# Antibody mutations against Cas2

The target is the CRISPR-associated endoribonuclease Cas2 from Clostridiaceae.

Target sequence (residues carry no prefix): MIKGIVAYDITNNRYRNRLSKILENYAQRVQYSLFEFELPQDVHNKMLQDIEKLYRSYITYAYNAGNVDELTKSIRIYYMCEGCINKRLIYDYGKGDKKDKFII

Starting antibody Fv (heavy chain H: and light chain L:, each numbered sequentially): VH: EVQLQQSGAELVKPGASVKLSCTASGFTYTNHRTHWVKQRPEQGLEWIGRIDQRDGITKYDPKFQGKATITADTSSNSAYLQLSSLTSEDTAVYYCSRDTISRPLEYWGQGTLVTVSA VL: DIQMTQSPSSLSASLGGKVTITCKASQDIGYFLAWYQHKPGKGPRLLIHYVSYLQPGIPSRFSGSGSGRDYSFSISNLEPEDIATYYCLQRDGTSTFGGGTKLEIK

In silico complex, binder last:
């Protein structure tokens, strides 16, 4: 299983919504623009292909429209090892499956 | 261990509304999606919809739009299914189910029987 | 919305035999297909996710395959505890169950 997060700062509504729809099939949203995933290798490779296709489409659109601000937006993917993901710290009001949300 | 506990059986009259609950325990940090599924006698499973309990965003099967309303209370780790304008077609067992990060509808509640009878 | 056509609606097979169940989606759903077992009086049980990945604890005699719109599920070396109704589920955006296949063992 390949584990990680996808983060993005895309502000264009159409492309942000399209990215969100892609990610909802592969991952779980944990913040507005942050998803966590846990995927077999071939499914993970497909997710990367889908993200790359969307981002190329977005940049082409933004370039042709002359929208310099949209050209600064990005998608970042960070990976976590098996043992590291269980060490996550979550600060969340009245939420979560644990009552003890500490800095360790 | 992960558990989903559903509210008890309901006997209701046509035209009324009912609200079912599903409370999760034993989950770790990340599972925020709860689904509702209908199972009528002699019929298969029907997906009603889901809620992402973190941000309250819902999705529904078109057949249940206007019939079902899914809500969540994040402080109690609970999700709810409200069924309105009840008819005999709404008589069924209703299951809640929860995703894990890697697996869809992995954990299931015990089911709640709703009986609509005049 | 995505429709799922599951076949057959019922099956009868012998112990130790093999059965195959199919699901056809109304559009390409890629990896977003899972298989469930449902027995009376219990909640459904996830068997296979992402088309072919077995849930932990599920015997390897259960298998799944397919791509695009056409998916298959097989049980080999049938055992008495395999008596159940089986469902595919698509989850490309929303979710849709197939119509189910009631398996009986004679």
């Amino acid at each position: 299983m390949i584990k990680g997060i996808v983060a993005y700062d895309i502000t264009n509504n159409r492309y942000r919504n399209r990215l969100s729809k892609i990610l909802e099939n592969y991952a779980q949203r944990v913040q507005y623009s942050l998803f966590e995933f846990e995927l077999p290798q071939d499914v993970h490779n497909k997710m990367l292909q889908d993200i790359e296709k969307l981002y190329r489409s977005y940049i082409t659109y933004a370039y042709n429209a002359g929208n310099v601000d949209e050209l600064t937006k990005s998608i970042r993917i960070y990976y976590m090892c098996e043992g590291c993901i269980n060490k996550r710290l979550i600060y969340d009001y009245g939420k979560g499956d644990k009552k003890d949300k500490f800095i360790i | 261990e992960v558990q989903l506990q559903q509210s008890g059986a309901e006997l209701v009259k046509p035209g009324a509304s009912v609200k079912l609950s599903c409370t999760a325990s034993g989950f770790t940090y990340t599972n925020h999606r709860t689904h509702w599924v209908k199972q009528r006698p002699e019929q298969g499973l029907e997906w009603i919809g889901r809620i992402d309990q973190r941000d309250g965003i819902t999705k529904y099967d078109p057949k249940f739009q206007g019939k079902a309303t899914i809500t969540a209370d994040t402080s109690s780790n609970s999700a709810y299914l409200q069924l309105s304008s009840l008819t005999s077609e709404d008589t069924a067992v209703y299951y809640c189910s929860r995703d894990t990060i890697s697996r869809p509808l992995e954990y299931w509640g015990q089911g709640t029987l709703v009986t609509v009878s005049a | 919305d995505i429709q799922m056509t599951q076949s057959p609606s019922s099956l009868s097979a012998s112990l130790g035999g093999k059965v195959t169940i199919t699901c056809k989606a109304s559009q390409d759903i890629g990896y977003f297909l899972a298989w469930y077992q449902h027995k009376p009086g219990k909640g459904p049980r996830l068997l296979i996710h992402y088309v072919s990945y077995l849930q932990p604890g599920i015997p390897s005699r259960f298998s799944g395959s397919g791509s695009g719109r056409d998916y298959s599920f097989s049980i080999s070396n049938l055992e008495p505890e395999d008596i159940a109704t089986y469902y595919c589920l698509q989850r490309d955006g929303t979710s849709t169950f197939g119509g189910g296949t009631k398996l009986e063992i004679k």

All structures and effects described here come from computation, not from experiment.

## H:arginine 54 to lysine

Q: In CDR-H2, H:Arg54 lies against the target's Val30 and hydrogen bonds to its backbone. What happens with lysine here?

A: Predicted binding is stronger, and this mutant becomes the parent sequence, the basis for further mutations. H:Lys54 keeps the Val30 contact without the hydrogen bond. That bond appears dispensable, though the contacts do not explain the gain.

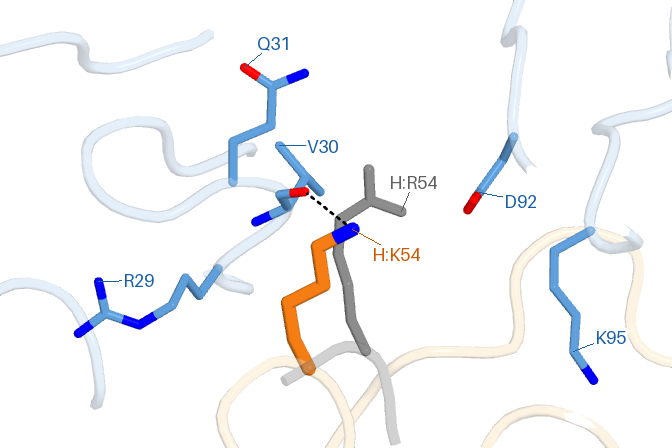
H:arginine 54 to lysine near Arg29, Val30 and Gln31, with the old side chain gray, the new one orange and target residues blue. In every panel, a dashed line is a polar contact in that particular model; the discussion ignores those that don't recur across predictions.

## H:threonine 100 to valine

Q: H:Thr100 in CDR-H3 only grazes Gln28. How does the similarly shaped valine fare?

A: Computed binding goes down, so threonine stays. Valine also grazes Gln28, but the pose shifts. H:Tyr29 reaches Arg88 and H:Ser102 hydrogen bonds to the Tyr26 backbone, while H:Ile101 loses Glu36 and H:Ser102 loses Glu38. The threonine hydroxyl may help position the loop against that target strand.

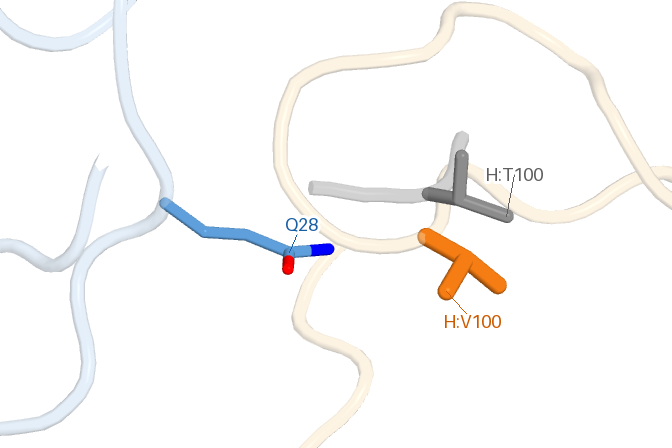
H:threonine 100 to valine beside Gln28.

## L:phenylalanine 32 to leucine

Q: The ring of L:Phe32 in CDR-L1 rests on Asn25 and Tyr26 in a target helix. What does leucine do in its place?

A: The mutant ranks higher and becomes the parent sequence. L:Leu32 contacts only Asn25 in this model, and L:Tyr31 loses its hydrogen bond to Asp42. A smaller, more flexible hydrophobic group may fit the helix more comfortably, but the contacts alone would not suggest an improvement.

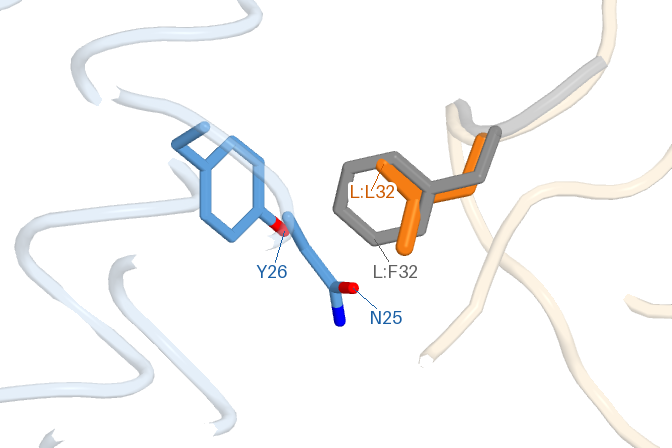
L:phenylalanine 32 to leucine beside Asn25 and Tyr26.

## L:aspartate 92 to leucine

Q: L:Asp92 in CDR-L3 hydrogen bonds to Asn25. What follows from a change to leucine?

A: The result is a large predicted loss, and aspartate is retained. Leucine hardly reaches Asn25, and L:Tyr53 loses its packing against Asp42. Although close to aspartate in shape, leucine cannot accept a hydrogen bond, which probably deprives the asparagine amide of a partner.

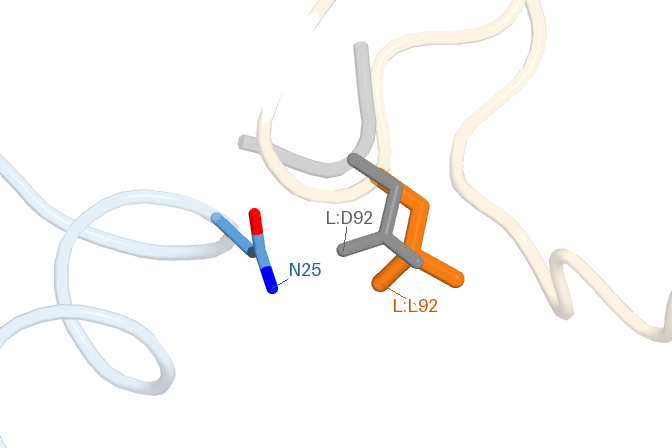
L:aspartate 92 to leucine beside Asn25.

## L:tyrosine 50 to phenylalanine

Q: L:Tyr50 in CDR-L2 sits against Leu39, Pro40 and Val43. What is the effect of phenylalanine, which lacks the hydroxyl?

A: Computed binding is essentially unchanged, and the parent sequence keeps tyrosine. L:Phe50 covers the same hydrophobic patch, suggesting that the ring does the work and the hydroxyl adds little.

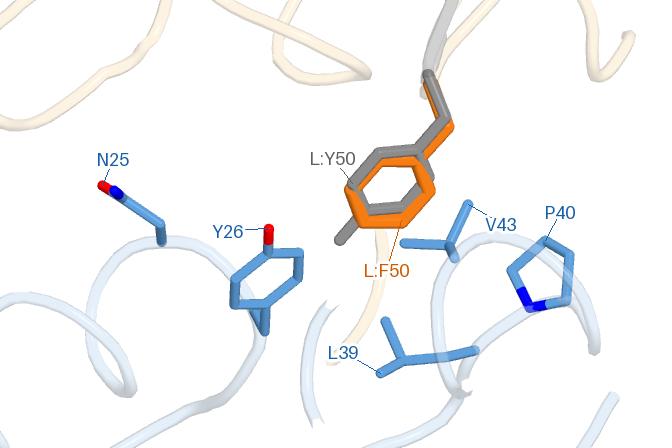
L:tyrosine 50 to phenylalanine near Leu39, Pro40 and Val43.

## L:tyrosine 50 to isoleucine

Q: How does isoleucine compare with L:Tyr50 on that patch of Leu39, Pro40 and Val43?

A: It ranks far lower and is set aside. The modelled complex has no reliable pose, so no new contacts can be assigned. Since phenylalanine is tolerated, the patch seems to need the reach and flat face of an aromatic ring, which a short, branched side chain lacks.

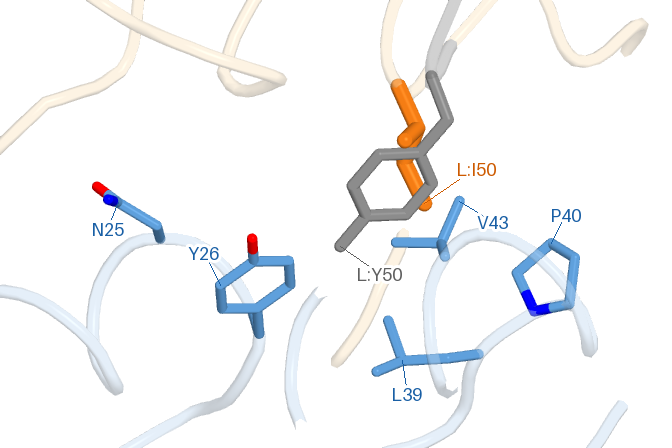
L:tyrosine 50 to isoleucine near Leu39, Pro40 and Val43.

## L:tyrosine 53 to valine

Q: Also in CDR-L2, L:Tyr53 leans on Pro40 and Asp42 and hydrogen bonds to the latter. What comes of substituting valine?

A: Predicted binding is weaker, so tyrosine remains. L:Val53 just brushes Pro40 and misses Asp42. It is probably too short for this site, although ring packing and hydrogen bond disappear together and their contributions cannot be separated.

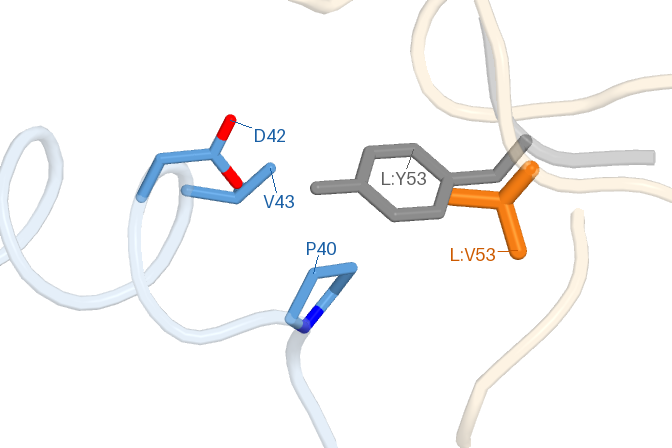
L:tyrosine 53 to valine near Pro40, Asp42 and Val43.

## H:lysine 54 to leucine

Q: In the current parent sequence, H:Lys54 makes only glancing contact with Arg29, Val30 and Gln31. How does uncharged leucine perform?

A: The two rank about equally, and lysine stays. H:Leu54 settles against Arg29 and Gln31, but the closer contact brings no predicted benefit. A positive charge does not seem essential here.

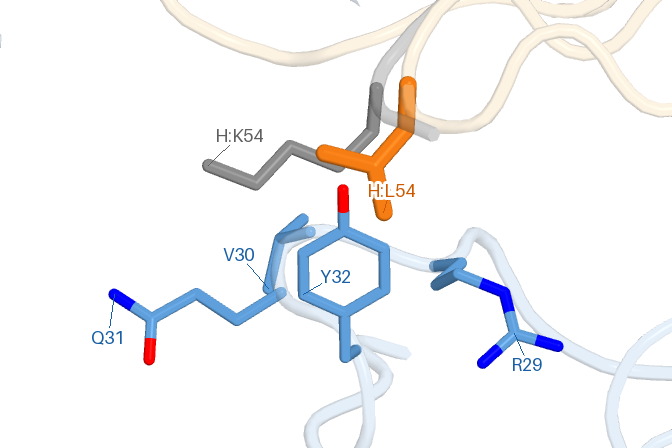
H:lysine 54 to leucine near Arg29, Val30 and Gln31.

## H:aspartate 55 to phenylalanine

Q: H:Asp55 in CDR-H2 forms a salt bridge with Arg29. What happens when phenylalanine replaces it?

A: Computed binding goes up, and the mutation joins the parent sequence. H:Phe55 lies along Arg29, Val30, Gln31 and Tyr32, while H:Ile57 gains contact with Arg29. An exposed salt bridge competes with water, so a ring covering this strand and the adjoining loop is plausibly worth more.

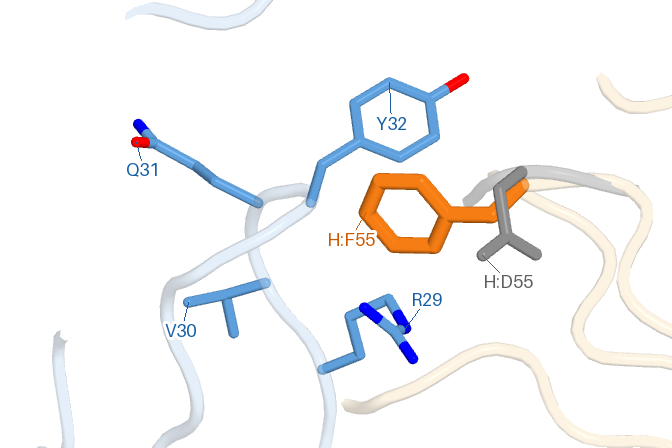
H:aspartate 55 to phenylalanine near Arg29, Val30, Gln31 and Tyr32.

## H:phenylalanine 27 to lysine

Q: H:Phe27 in CDR-H1 skims Asp97 and Asp100 in a loop near the target's C-terminus. What does a positively charged lysine do here?

A: Predicted binding holds level, and the mutation is not adopted. H:Lys27 finds no lasting partner on the target. Opposite charges nearby evidently do not guarantee a salt bridge, perhaps because this loop is mobile.

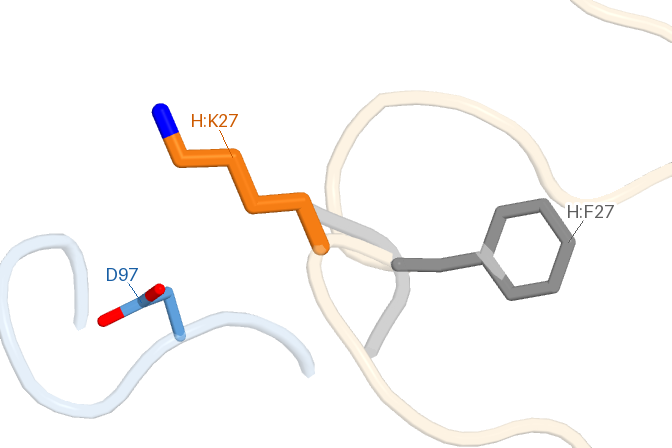
H:phenylalanine 27 to lysine near Asp97.

## H:tyrosine 29 to aspartate

Q: H:Tyr29 in CDR-H1 rests against Ile90. How does the small, acidic aspartate compare?

A: There is no appreciable predicted gain or loss, so the parent sequence stands. H:Asp29 gives up Ile90 and makes only faint contact with Gln28, Lys95 and Asp97. The ring's contact with Ile90 appears to contribute little.

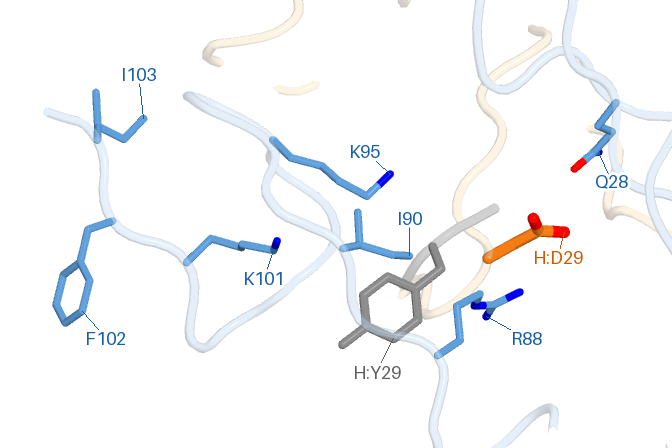
H:tyrosine 29 to aspartate near Gln28, Ile90 and Lys95.

## H:tyrosine 29 to lysine

Q: And if H:Tyr29, with its Ile90 contact, becomes lysine?

A: The mutant ranks alongside the parent sequence, which keeps tyrosine. H:Lys29 reaches the target's Asp92 and Lys95 and hydrogen bonds to the Tyr93 backbone. With aromatic, acidic and basic residues performing alike, this position probably has little say in recognition.

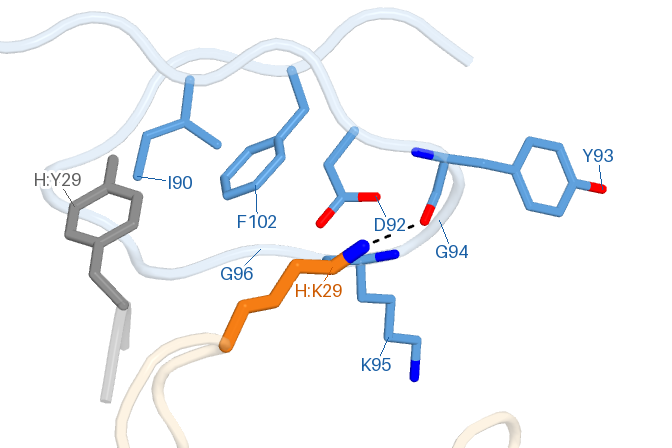
H:tyrosine 29 to lysine near the target's Ile90, Asp92, Tyr93 and Lys95.

## H:threonine 28 to tyrosine

Q: H:Thr28 in CDR-H1 has only a marginal contact with Asp100. What does the larger tyrosine change?

A: Computed binding stays about where it is, and threonine is kept. H:Tyr28 lies against Asp97, but covering a charged residue that is probably well exposed to water seems to offer little.

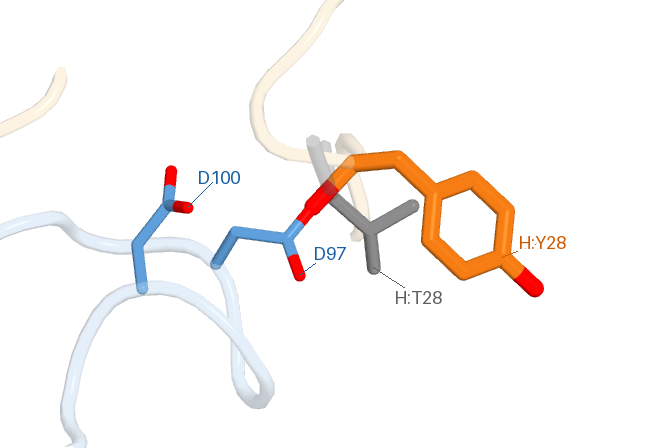
H:threonine 28 to tyrosine near Asp97 and Asp100.

## H:arginine 50 to asparagine

Q: H:Arg50 in CDR-H2 forms a salt bridge with Glu24. What is the outcome with neutral asparagine?

A: Predicted binding is much the same, and arginine stays. H:Asn50 makes no consistent target contact. In the parent sequence H:Lys59 also pairs with Glu24, which may make the arginine's salt bridge redundant.

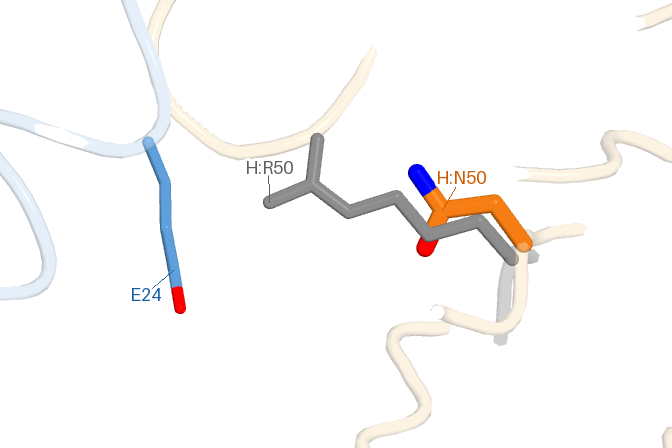
H:arginine 50 to asparagine near Glu24.

## H:phenylalanine 27 to tyrosine

Q: What does adding a hydroxyl do for H:Phe27, at the fringe of Asp97 and Asp100?

A: The ranking hardly moves, so phenylalanine remains. H:Tyr27 hydrogen bonds to Asp97, but through its backbone and not the new hydroxyl. As with lysine, the side chain seems to matter little to the target.

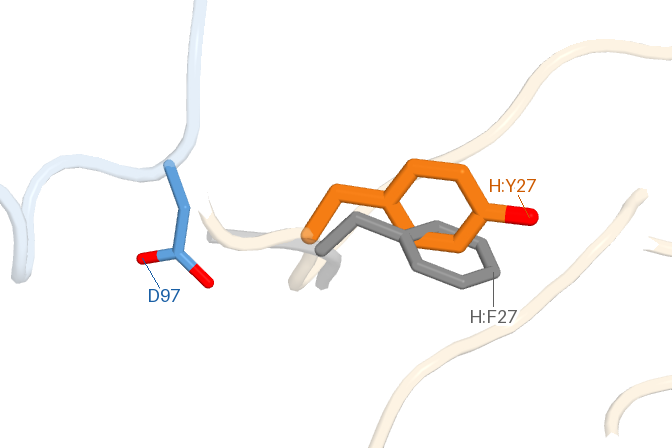
H:phenylalanine 27 to tyrosine near Asp97.

## H:phenylalanine 55 to asparagine

Q: H:Phe55 spans Arg29, Val30, Gln31 and Tyr32. How does asparagine fare there?

A: This is a predicted loss, and phenylalanine keeps its place. H:Asn55 scarcely meets Arg29, and H:Ile57 loses its contact with that residue. Both small polar residues tried here rank below phenylalanine, which suggests that broad coverage is what counts.

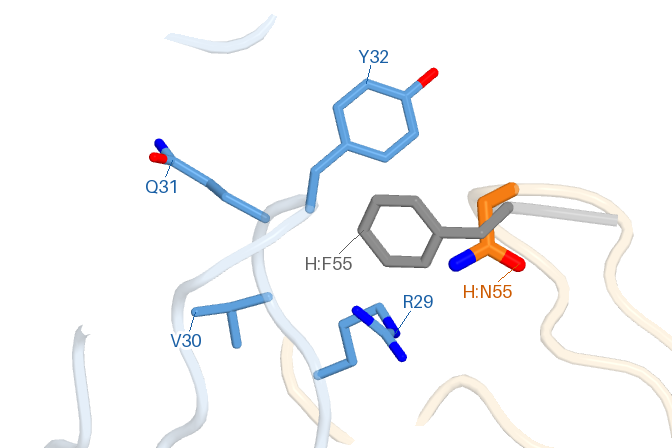
H:phenylalanine 55 to asparagine near Arg29, Val30, Gln31 and Tyr32.

## L:aspartate 92 to leucine, with H:Phe55 present

Q: L:Asp92 still hydrogen bonds to Asn25. What does leucine do now that the parent sequence carries H:Phe55?

A: Computed binding goes down again, though less steeply, and aspartate stays. Leucine remains almost out of contact with Asn25. L:Tyr31 loses its packing against Asp42 and Lys46, and L:Tyr53 against Asp42. The hydrogen bond may therefore help seat the light chain as a whole.

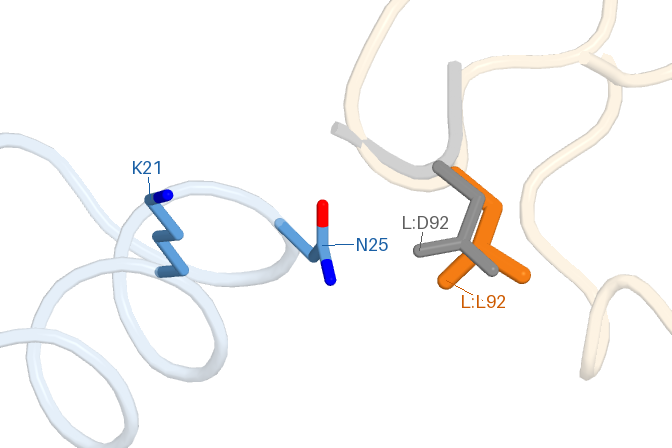
L:aspartate 92 to leucine near Lys21 and Asn25.

## H:isoleucine 57 to leucine

Q: H:Ile57 in CDR-H2 lies against Arg29. What happens with its isomer, leucine?

A: The mutant ties with the parent sequence and is not carried forward. H:Leu57 makes the same contact, so the exact branching appears unimportant.

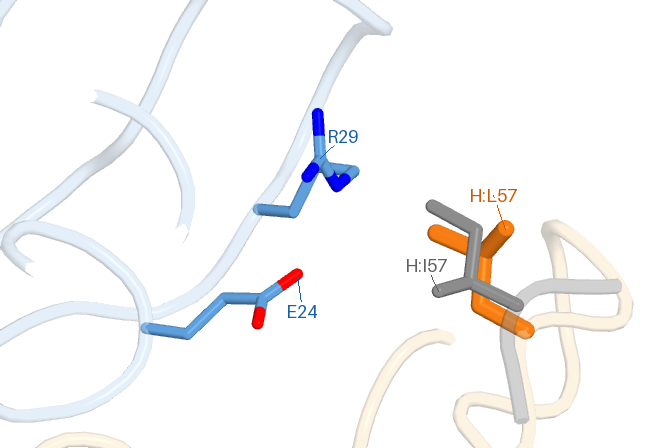
H:isoleucine 57 to leucine near Glu24 and Arg29.

## The resulting antibody

The best design combines H:arginine 54 to lysine, H:aspartate 55 to phenylalanine and L:phenylalanine 32 to leucine. It ranks far higher than the starting antibody, and its interface is predicted with confidence. In this model, H:Lys54 forms a salt bridge with the target's Asp92, and L:Leu32 touches Tyr26 as well as Asn25.

Final sequence: VH: EVQLQQSGAELVKPGASVKLSCTASGFTYTNHRTHWVKQRPEQGLEWIGRIDQKFGITKYDPKFQGKATITADTSSNSAYLQLSSLTSEDTAVYYCSRDTISRPLEYWGQGTLVTVSA VL: DIQMTQSPSSLSASLGGKVTITCKASQDIGYLLAWYQHKPGKGPRLLIHYVSYLQPGIPSRFSGSGSGRDYSFSISNLEPEDIATYYCLQRDGTSTFGGGTKLEIK

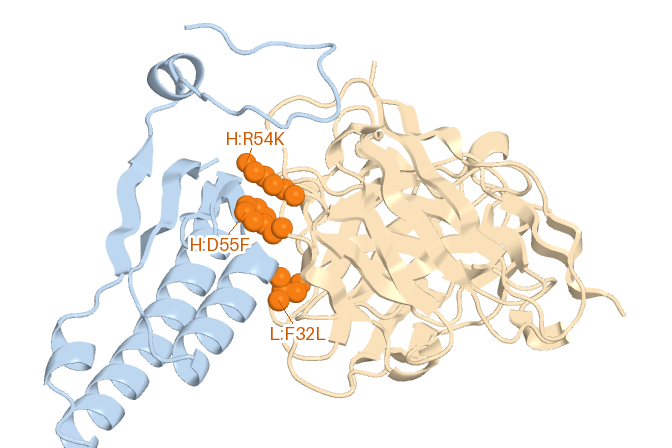
The whole final complex, with the target pale blue, the antibody pale orange and the side chains that differ from the start as orange spheres.

## What this target wants from a binder

The predictions favor aromatic rings at H:55, over Arg29 through Tyr32, and at L:50, over Leu39, Pro40 and Val43. They also favor tyrosine at L:53 to reach Asp42, and aspartate at L:92 to hydrogen bond with Asn25. Leucine is preferred to phenylalanine at L:32, and lysine to arginine at H:54, where leucine does about as well as lysine.

Other modelled contacts include H:Ile101 against Gln28 and Glu36 through Glu38, H:Arg33 and H:Lys59 at Glu24, L:Tyr31 at Asp42, Val43 and Lys46, and L:Arg91 and L:Gly93 at Asn25. These positions are not mutated, so their importance is untested.

The changes to avoid, by these predictions, are short aliphatic residues at L:50 or L:53, small polar residues at H:55, leucine at L:92 and valine at H:100. The mutations tried at H:27, H:28, H:29, H:50 and H:57 leave computed binding about the same, even when they make new contacts.